# Substitutions in a nanobody designed against a VRR-NUC domain-containing protein

Target, a VRR-NUC domain-containing protein: MAEIPHVQNPVIAYAKSTGWFVRRVQWIGRVGAPDAVFSKKGAPTIWIEFKDEDSDTTLMQDREHARMLRAGMLVFVVSNAALGKVLLDRYDPDAI

Starting nanobody (numbered sequentially, not by an antibody scheme): EVQLVESGGGVVQPGGSLRLSCAASGFTISSYYMYWYRQAAGIERELIAYIFPSGVIDYVDSVKGRFTISRDNSENTMYLQMNSLRAEDTGLYYCARDTPGLIVLSLRSSPFLHWGQGTLVTVSS

Co-folded model of the target and the binder:
């Protein structure tokens, strides 16, 4: 639910400019979904929650992220735009 | 300077118990996601347990019910109580913390984690 424009916008813009498929996400009838999903041919699907540096994830987010992890999903919480871009590059088969 | 120092490893028989400690300095453990990973010979480090800043705890299925993670915020130390140890629990045990600005929820090792040196646990009959 939280929108962190100074972190989220640069990371999403970078992802799109480097060829990632990106969608904002909400669960229907559930809480705790990460803010966005990122996918690219040849890369694993990545789920990112955006926070500012002074905010923690909520308890409901923590529980849902743990469930997603147990299901084999890659979940990250990003509160620094530069690190968000590094994260995307790390999983990008084209960034080598 | 951030440091994580694991201790408490040793040799124990199957069914035995050990308590690992992760002493942290240069940061406050209650402000970070903290993790225990382990590494058996010839494989990647794997996540086994973690604790959120809120105190919410989770475990991978292979250790659930046998291992207990906890922390003592006044001592800035995280613990892993390991009970009912099995031969497959043998390995080097690491505590880890995220890089500021990036929380990593991954079953596998990540370059975005700050690691201690590890403490060896050997479960041998």
């Amino acid at each position: 639910m939280a929108e962190i424009p100074h972190v989220q916008n640069p990371v999403i813009a970078y992802a799109k400019s480097t060829g990632w498929f990106v969608r904002r996400v909400q669960w229907i009838g559930r809480v705790g979904a990460p803010d966005a999903v990122f996918s690219k041919k040849g890369a694993p699907t990545i789920w990112i929650e955006f926070k500012d540096e002074d905010s923690d994830t909520t308890l409901m987010q923590d529980r849902e992220h743990a469930r997603m992890l147990r299901a084999g999903m890659l979940v990250f919480v990003v509160s620094n735009a530069a690190l968000g871009k590094v994260l995307l590059d790390r999983y990008d088969p084209d960034a080598i | 300077e951030v440091q994580l120092v694991e201790s408490g490893g040793g040799v124990v028989q199957p069914g035995g118990s050990l308590r690992l400690s992760c002493a942290a300095s240069g940061f406050t453990i209650s402000s970070y996601y903290m993790y225990w990973y382990r590494q058996a010979a010839g494989i990647e480090r794997e996540l086994i347990a973690y604790i959120f800043p809120s105190g919410v705890i989770d475990y991978v299925d292979s250790v659930k019910g046998r291992f207990t993670i906890s922390r003592d915020n006044s001592e800035n130390t995280m613990y892993l109580q390991m009970n009912s140890l099995r031969a497959e629990d043998t390995g080097l045990y690491y505590c880890a913390r995220d890089t500021p600005g990036l929380i990593v929820l991954s079953l596998r090792s990540s370059p975005f984690l700050h690691w201690g040196q590890g403490t060896l646990v050997t479960v041998s009959s």

All structures and outcomes here came from computational prediction rather than lab measurement.

## Trial 1: Leu105Trp

The binder's Leu105, in CDR3, lay against target His65 and Val75 and shared a backbone hydrogen bond with Val75. After Leu105Trp, the predicted affinity was higher, and the variant became the template.

Tryptophan kept those contacts and also reached Asp62, Ala66 and Leu69 on a target helix. The broad ring probably covered enough surface to offset binder Tyr50 losing contact with target Leu69.

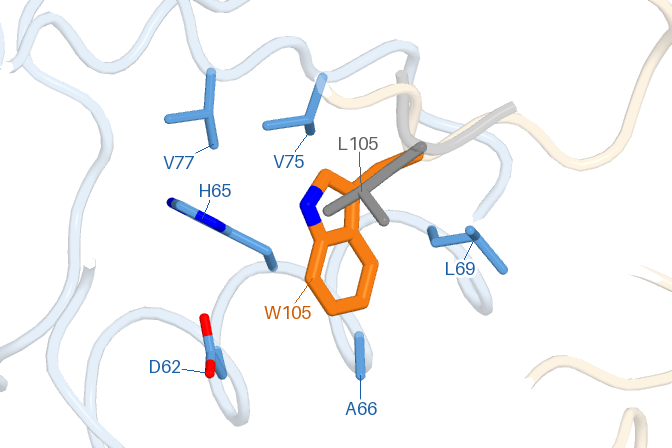
Leu105Trp beside target Asp62, His65, Ala66, Leu69 and Val75, with the old side chain gray, the new one orange and target residues blue. In every panel, a dashed line is a polar contact in that particular model; the discussion ignores those that don't recur across predictions.

## Trial 2: Asp58Glu

Asp58 in CDR2 formed a salt bridge with target Arg70. Due to Asp58Glu, the modelled interaction was undermined, so the template kept aspartate.

Glutamate made the same bridge, leaving the contacts with no explanation to offer. Its longer side chain may have cost more to hold in place.

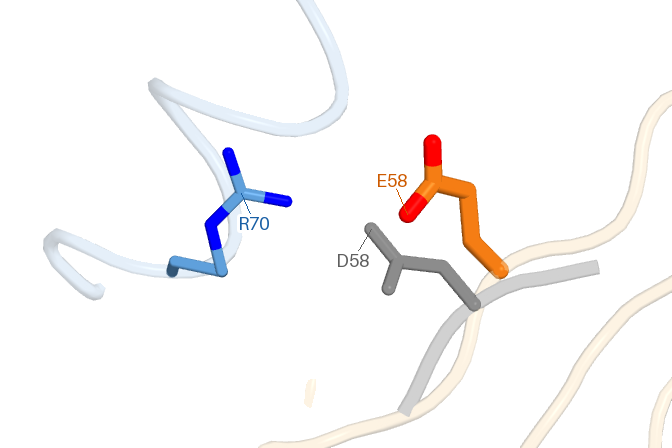
Asp58Glu beside target Arg70.

## Trial 3: Phe52Met

Phe52 in CDR2 rested against target Asp62. The predicted grip of the Phe52Met variant tightened, and the substitution joined Trp105 in the template.

Methionine touched the same residue. Perhaps a flexible chain fitted beside the carboxylate more comfortably than a rigid aromatic ring.

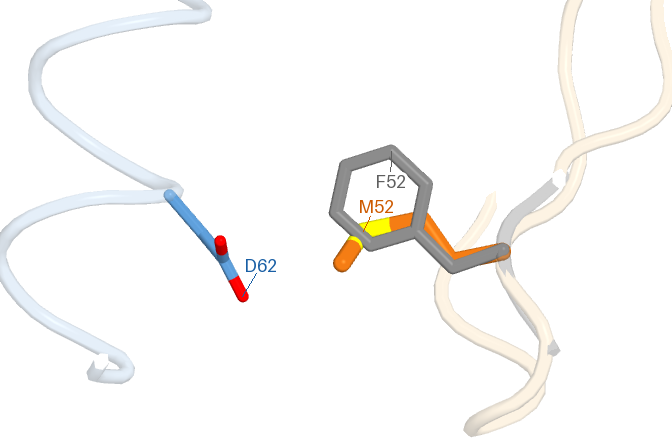
Phe52Met beside target Asp62.

## Trial 4: Gly101His

Gly101 in CDR3 hydrogen-bonded through its backbone to target Ser79. The computed effect of Gly101His was unfavorable for binding, and the template stayed as it was.

Histidine kept the backbone pairing, bonded to Ser79 through its side chain, and lay against target Glu53, Ser79 and Asn80. These additions did not explain the decline, though burying a polar ring or losing glycine's flexibility could have carried a cost.

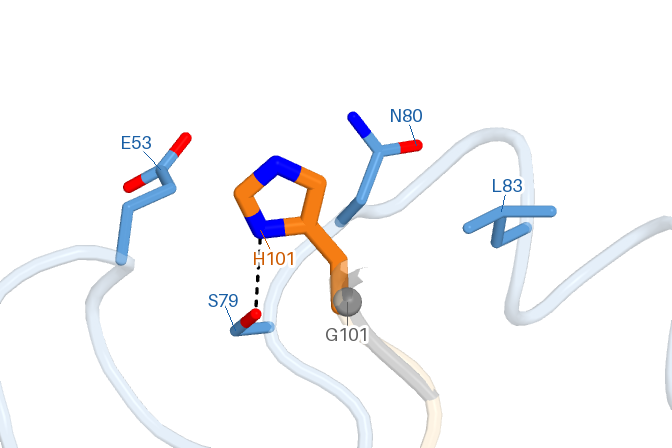
Gly101His among target Glu53, Ser79, Asn80 and Leu83.

## Trial 5: Val104Ile

Val104 in CDR3 sat against Phe76 on a target strand. The prediction for Val104Ile gave its effect on binding as unfavorable, so valine stayed.

Isoleucine still met Phe76 and gained no new partner. The site may have had little room for an extra carbon.

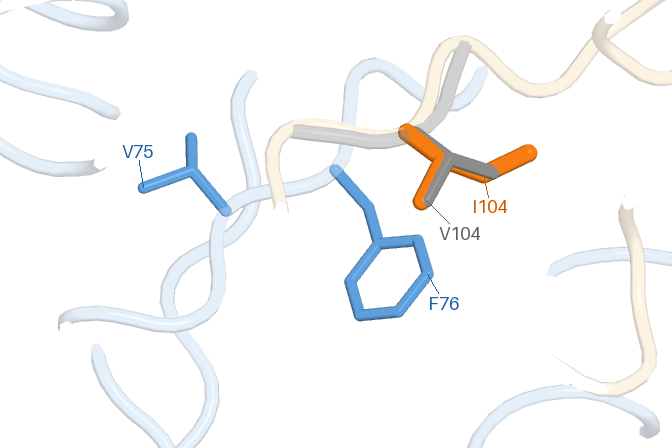
Val104Ile beside target Val75 and Phe76.

## Trial 6: Pro111Gly

Pro111 in CDR3 leaned on target Arg90. After Pro111Gly, the expected affinity was lower, and the substitution was dropped.

Glycine traded that packing for a backbone hydrogen bond to Arg90. This probably failed to repay the loss of the proline ring, which both offers nonpolar surface and stiffens a loop.

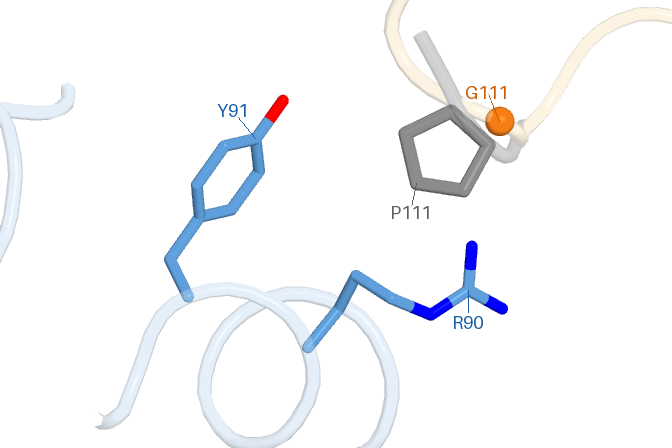
Pro111Gly beside target Arg90 and Tyr91.

## Trial 7: Met52Arg + Gly101Val + Ile103Glu

In the template, Met52 touched target Asp62, Gly101 bonded to target Ser79, and CDR3's Ile103 met target Val77 through both side chain and backbone. Due to these substitutions, the predicted interaction was severely undermined, and none was kept.

The variant could not be placed reliably on the target. A charge against nonpolar Val77 or a branched residue replacing glycine could have been disruptive, but the individual effects were inseparable.

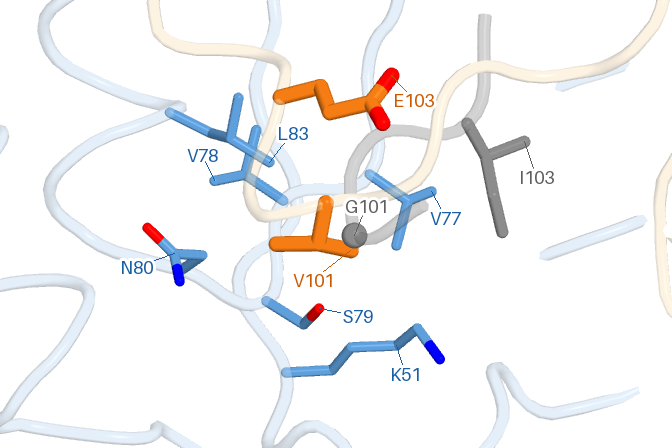
Gly101Val and Ile103Glu, overlaid on the template's pose, near target Val77, Val78, Ser79 and Leu83.

## Trial 8: Asp98Ser + Thr99Asn + Trp105Asn

Within CDR3, Asp98 had no steady target partner, Thr99 touched target Leu83, and Trp105 spanned the target helix and Val75. The modelled grip of this variant loosened sharply, and the template was retained.

Neither Ser98 nor Asn99 held a steady contact, while Asn105 kept only its packing and backbone bond with Val75. Losing cover over the helix and Leu83 was a likely cause, although no single substitution could be blamed.

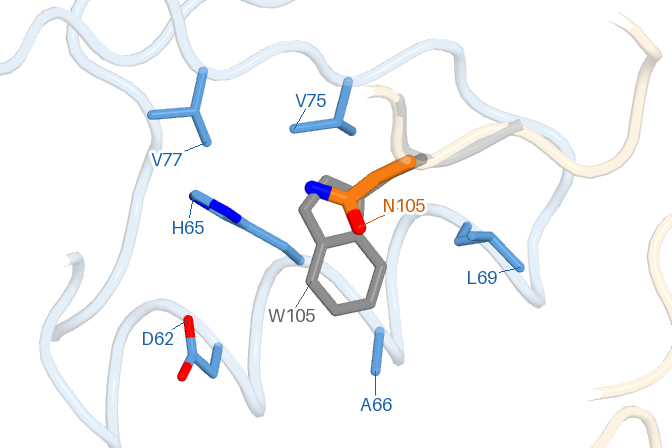
Trp105Asn beside target Asp62, His65, Ala66, Leu69 and Val75.

## Trial 9: Leu102Tyr

Leu102 in CDR3 nestled against target Phe76 and Leu83. The computed effect of Leu102Tyr was strongly unfavorable for binding, so leucine stayed.

No trustworthy arrangement of the complex emerged. Tyrosine's longer, rigid ring and polar hydroxyl plausibly did not fit the hydrophobic space that leucine had filled.

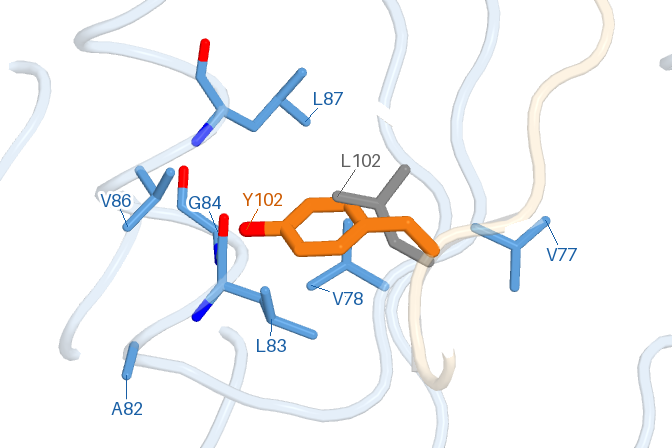
Leu102Tyr, overlaid on the template's pose, among target Val78, Leu83, Val86 and Leu87.

## Trial 10: Trp105Gly

The binder's Trp105 covered target Asp62, His65, Ala66, Leu69 and Val75. The prediction for Trp105Gly gave its effect on binding as highly unfavorable, and the template was unchanged.

The binder's position became uncertain. Glycine can still form backbone hydrogen bonds, which suggested that this site also needed a side chain for packing or for steadying the loop.

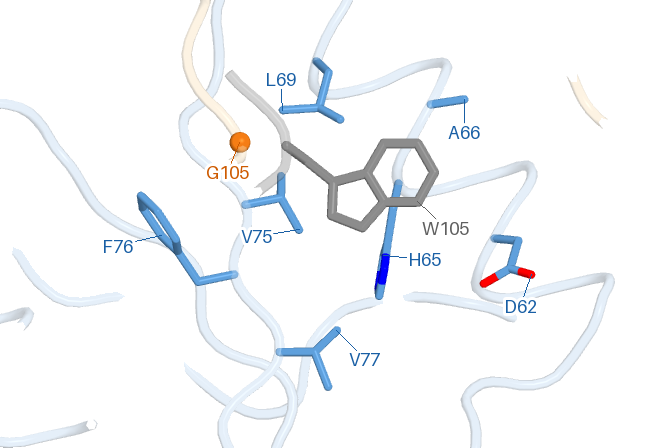
Trp105Gly with target Asp62, His65, Ala66, Leu69 and Val75.

## Trial 11: Gly101Leu + Trp105Asp + Phe112Val

Binder Gly101 bonded to target Ser79, Trp105 bridged the target's helix and strand, and CDR3's Phe112 lay on target Val86, Leu87 and Arg90. After these substitutions, the predicted affinity was much lower, and all were discarded.

There was no dependable pose from which to read contacts. Removing both aromatic rings probably stripped away important packing, though the new charge and the leucine may also have contributed.

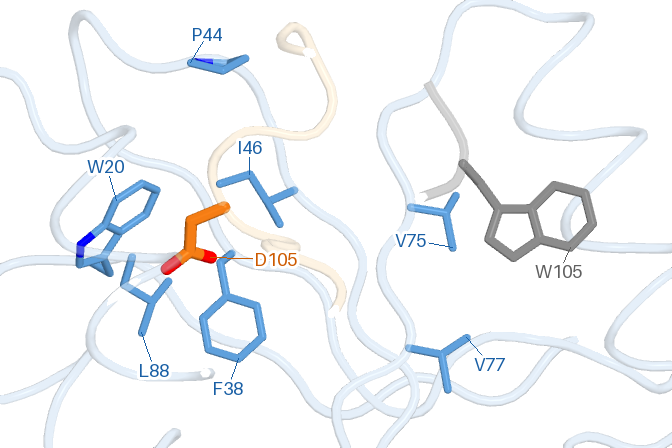
Trp105Asp, overlaid on the template's pose, with target Trp20, Phe38, Ile46, Val75 and Val77.

## Trial 12: Ser110Met

Ser110 in CDR3 only grazed target Phe76 and Tyr91. Due to Ser110Met, the modelled interaction was badly undermined, so serine stayed.

Methionine merely brushed those residues and target Leu74. Meanwhile, binder Phe112 lost target Val86 and picked up Phe76, suggesting that the added bulk displaced a useful neighbor without packing well itself.

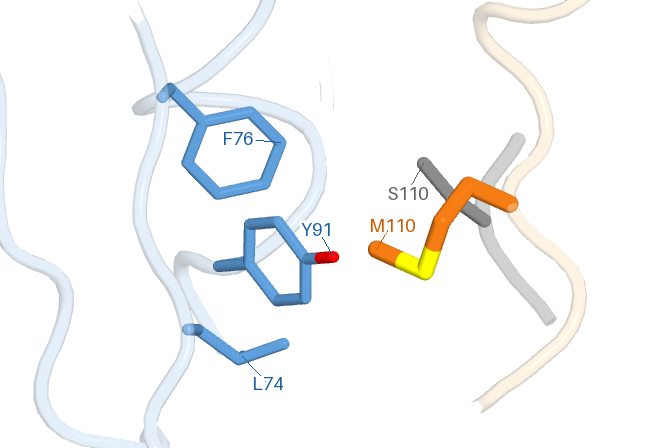
Ser110Met near target Leu74, Phe76 and Tyr91.

## Trial 13: Tyr50Ala

Tyr50 in CDR2 made only glancing contact with target Ala66. The predicted grip of the Tyr50Ala variant loosened greatly, and tyrosine was retained.

Alanine had no steady target contact. Elsewhere, binder Tyr33 gained a hydrogen bond to target Thr57, while binder Leu102 lost its packing against target Leu83. The ring at position 50 may therefore have helped hold CDR3 in place.

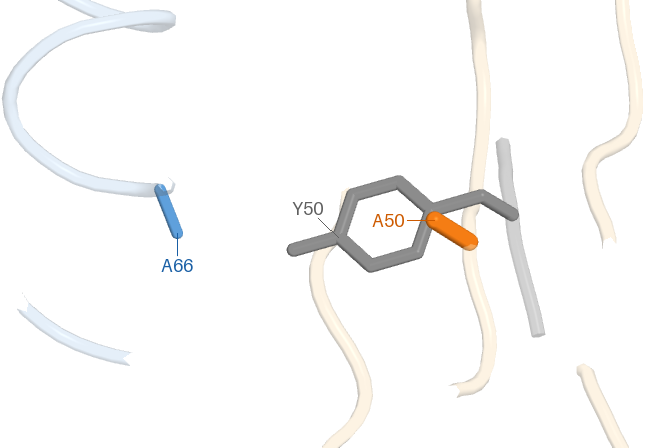
Tyr50Ala near target Ala66.

## Trial 14: Trp105Gly + Ser106Pro + Ser110Val

In CDR3, Trp105 covered the target helix and Val75, Ser106 skimmed target Leu69 and Leu74, and Ser110 skimmed target Phe76 and Tyr91. The computed effect of the combination was very unfavorable for binding, and it was not kept.

The complex had no convincing pose. Trp105Gly had done comparable damage alone, so little could be learned about the proline or valine.

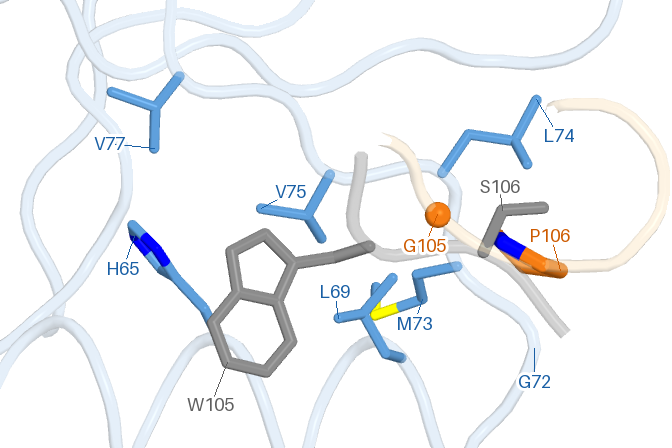
Trp105Gly and Ser106Pro with target His65, Leu69, Leu74 and Val75.

## Trial 15: Asp98Ser + Gly101His + Trp105Leu

In the template, Asp98 lacked a steady target contact, Gly101 bonded to target Ser79, and Trp105 lay across the target helix and Val75. The prediction for this combination gave its effect on binding as favorable, and it became the template, with Met52 carried along.

Ser98 still had no steady partner. His101 met target Glu53, Ser79 and Asn80 and hydrogen-bonded to Ser79. Leu105 held target His65, Leu69 and Val75, including the backbone bond, while binder Asp58 gained contact with target Ala66.

Histidine alone had fared worse than glycine, and leucine worse than tryptophan, so the surrounding sequence apparently mattered. Removing the charge at position 98 might have let CDR3 settle differently, but Asp98Ser was never tested alone.

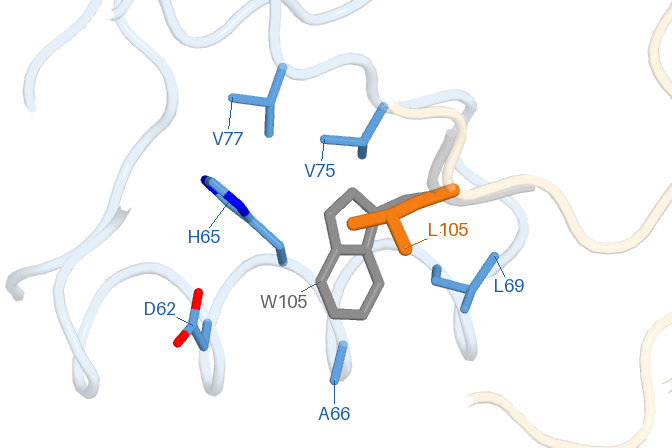
Trp105Leu beside target Asp62, His65, Ala66, Leu69 and Val75.

## Trial 16: Ile103Tyr + Leu105Ile + Leu107Phe

Along CDR3, Ile103 paired with target Val77, Leu105 touched target His65, Leu69 and Val75, and Leu107 also met Leu69. After these substitutions, the expected affinity was far lower, and the template stood.

Tyr103 still lay against Val77, and the backbone bonds to Val75 and Val77 survived, but Ile105 lost its packing against Val75. Phe107 spread over target Leu69, Arg70 and Gly72. Binder Ser54 and Val56 gained contacts with target Asp62, while binder Asp58 lost target Ala66 and Phe112 lost target Val86. Together, the reshaped side chains may have shifted the binder into a poorer fit.

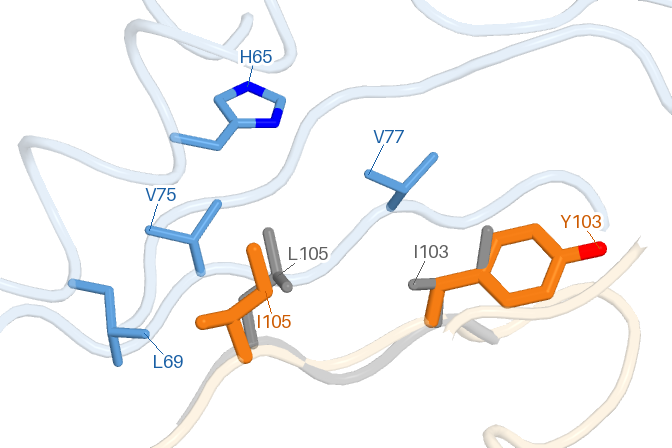
Leu105Ile and Ile103Tyr with target His65, Leu69, Val75 and Val77.

## What the predictions favored

The best design came from trial 15 and differed from the start by Phe52Met + Asp98Ser + Gly101His. It was predicted to bind far better than the starting nanobody, with a confidently modelled interface.

Its sequence: EVQLVESGGGVVQPGGSLRLSCAASGFTISSYYMYWYRQAAGIERELIAYIMPSGVIDYVDSVKGRFTISRDNSENTMYLQMNSLRAEDTGLYYCARSTPHLIVLSLRSSPFLHWGQGTLVTVSS

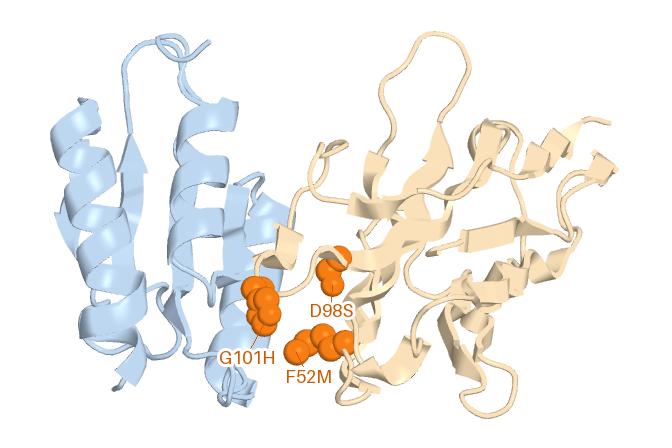
The whole final complex, with the target pale blue, the binder pale orange and the side chains of Phe52Met, Asp98Ser and Gly101His as orange spheres.

The predictions favored a CDR3 whose backbone at positions 101, 103 and 105 paired with target Ser79, Val77 and Val75. Aliphatic binder side chains surrounded that pairing: Leu102 against target Phe76 and Leu83, Ile103 against Val77, Val104 against Phe76, and Leu107 against Leu69. Position 105 called for a sizeable hydrophobic residue, either leucine or tryptophan, and histidine at 101 was favored only in combination.

Nearby, binder Pro111 and Phe112 covered the target helix bearing Val86, Leu87 and Arg90. In CDR2, the preferred residues were tyrosine at 50, flexible methionine at 52, and short, acidic aspartate at 58 facing target Arg70.

The predictions argued against extra bulk at binder positions 102, 104 and 110, glycine at 105 or 111, and trimming Tyr50, despite its minimal contact with the target. Small polar or charged residues at 105 also appeared only in much poorer variants, though always alongside other substitutions.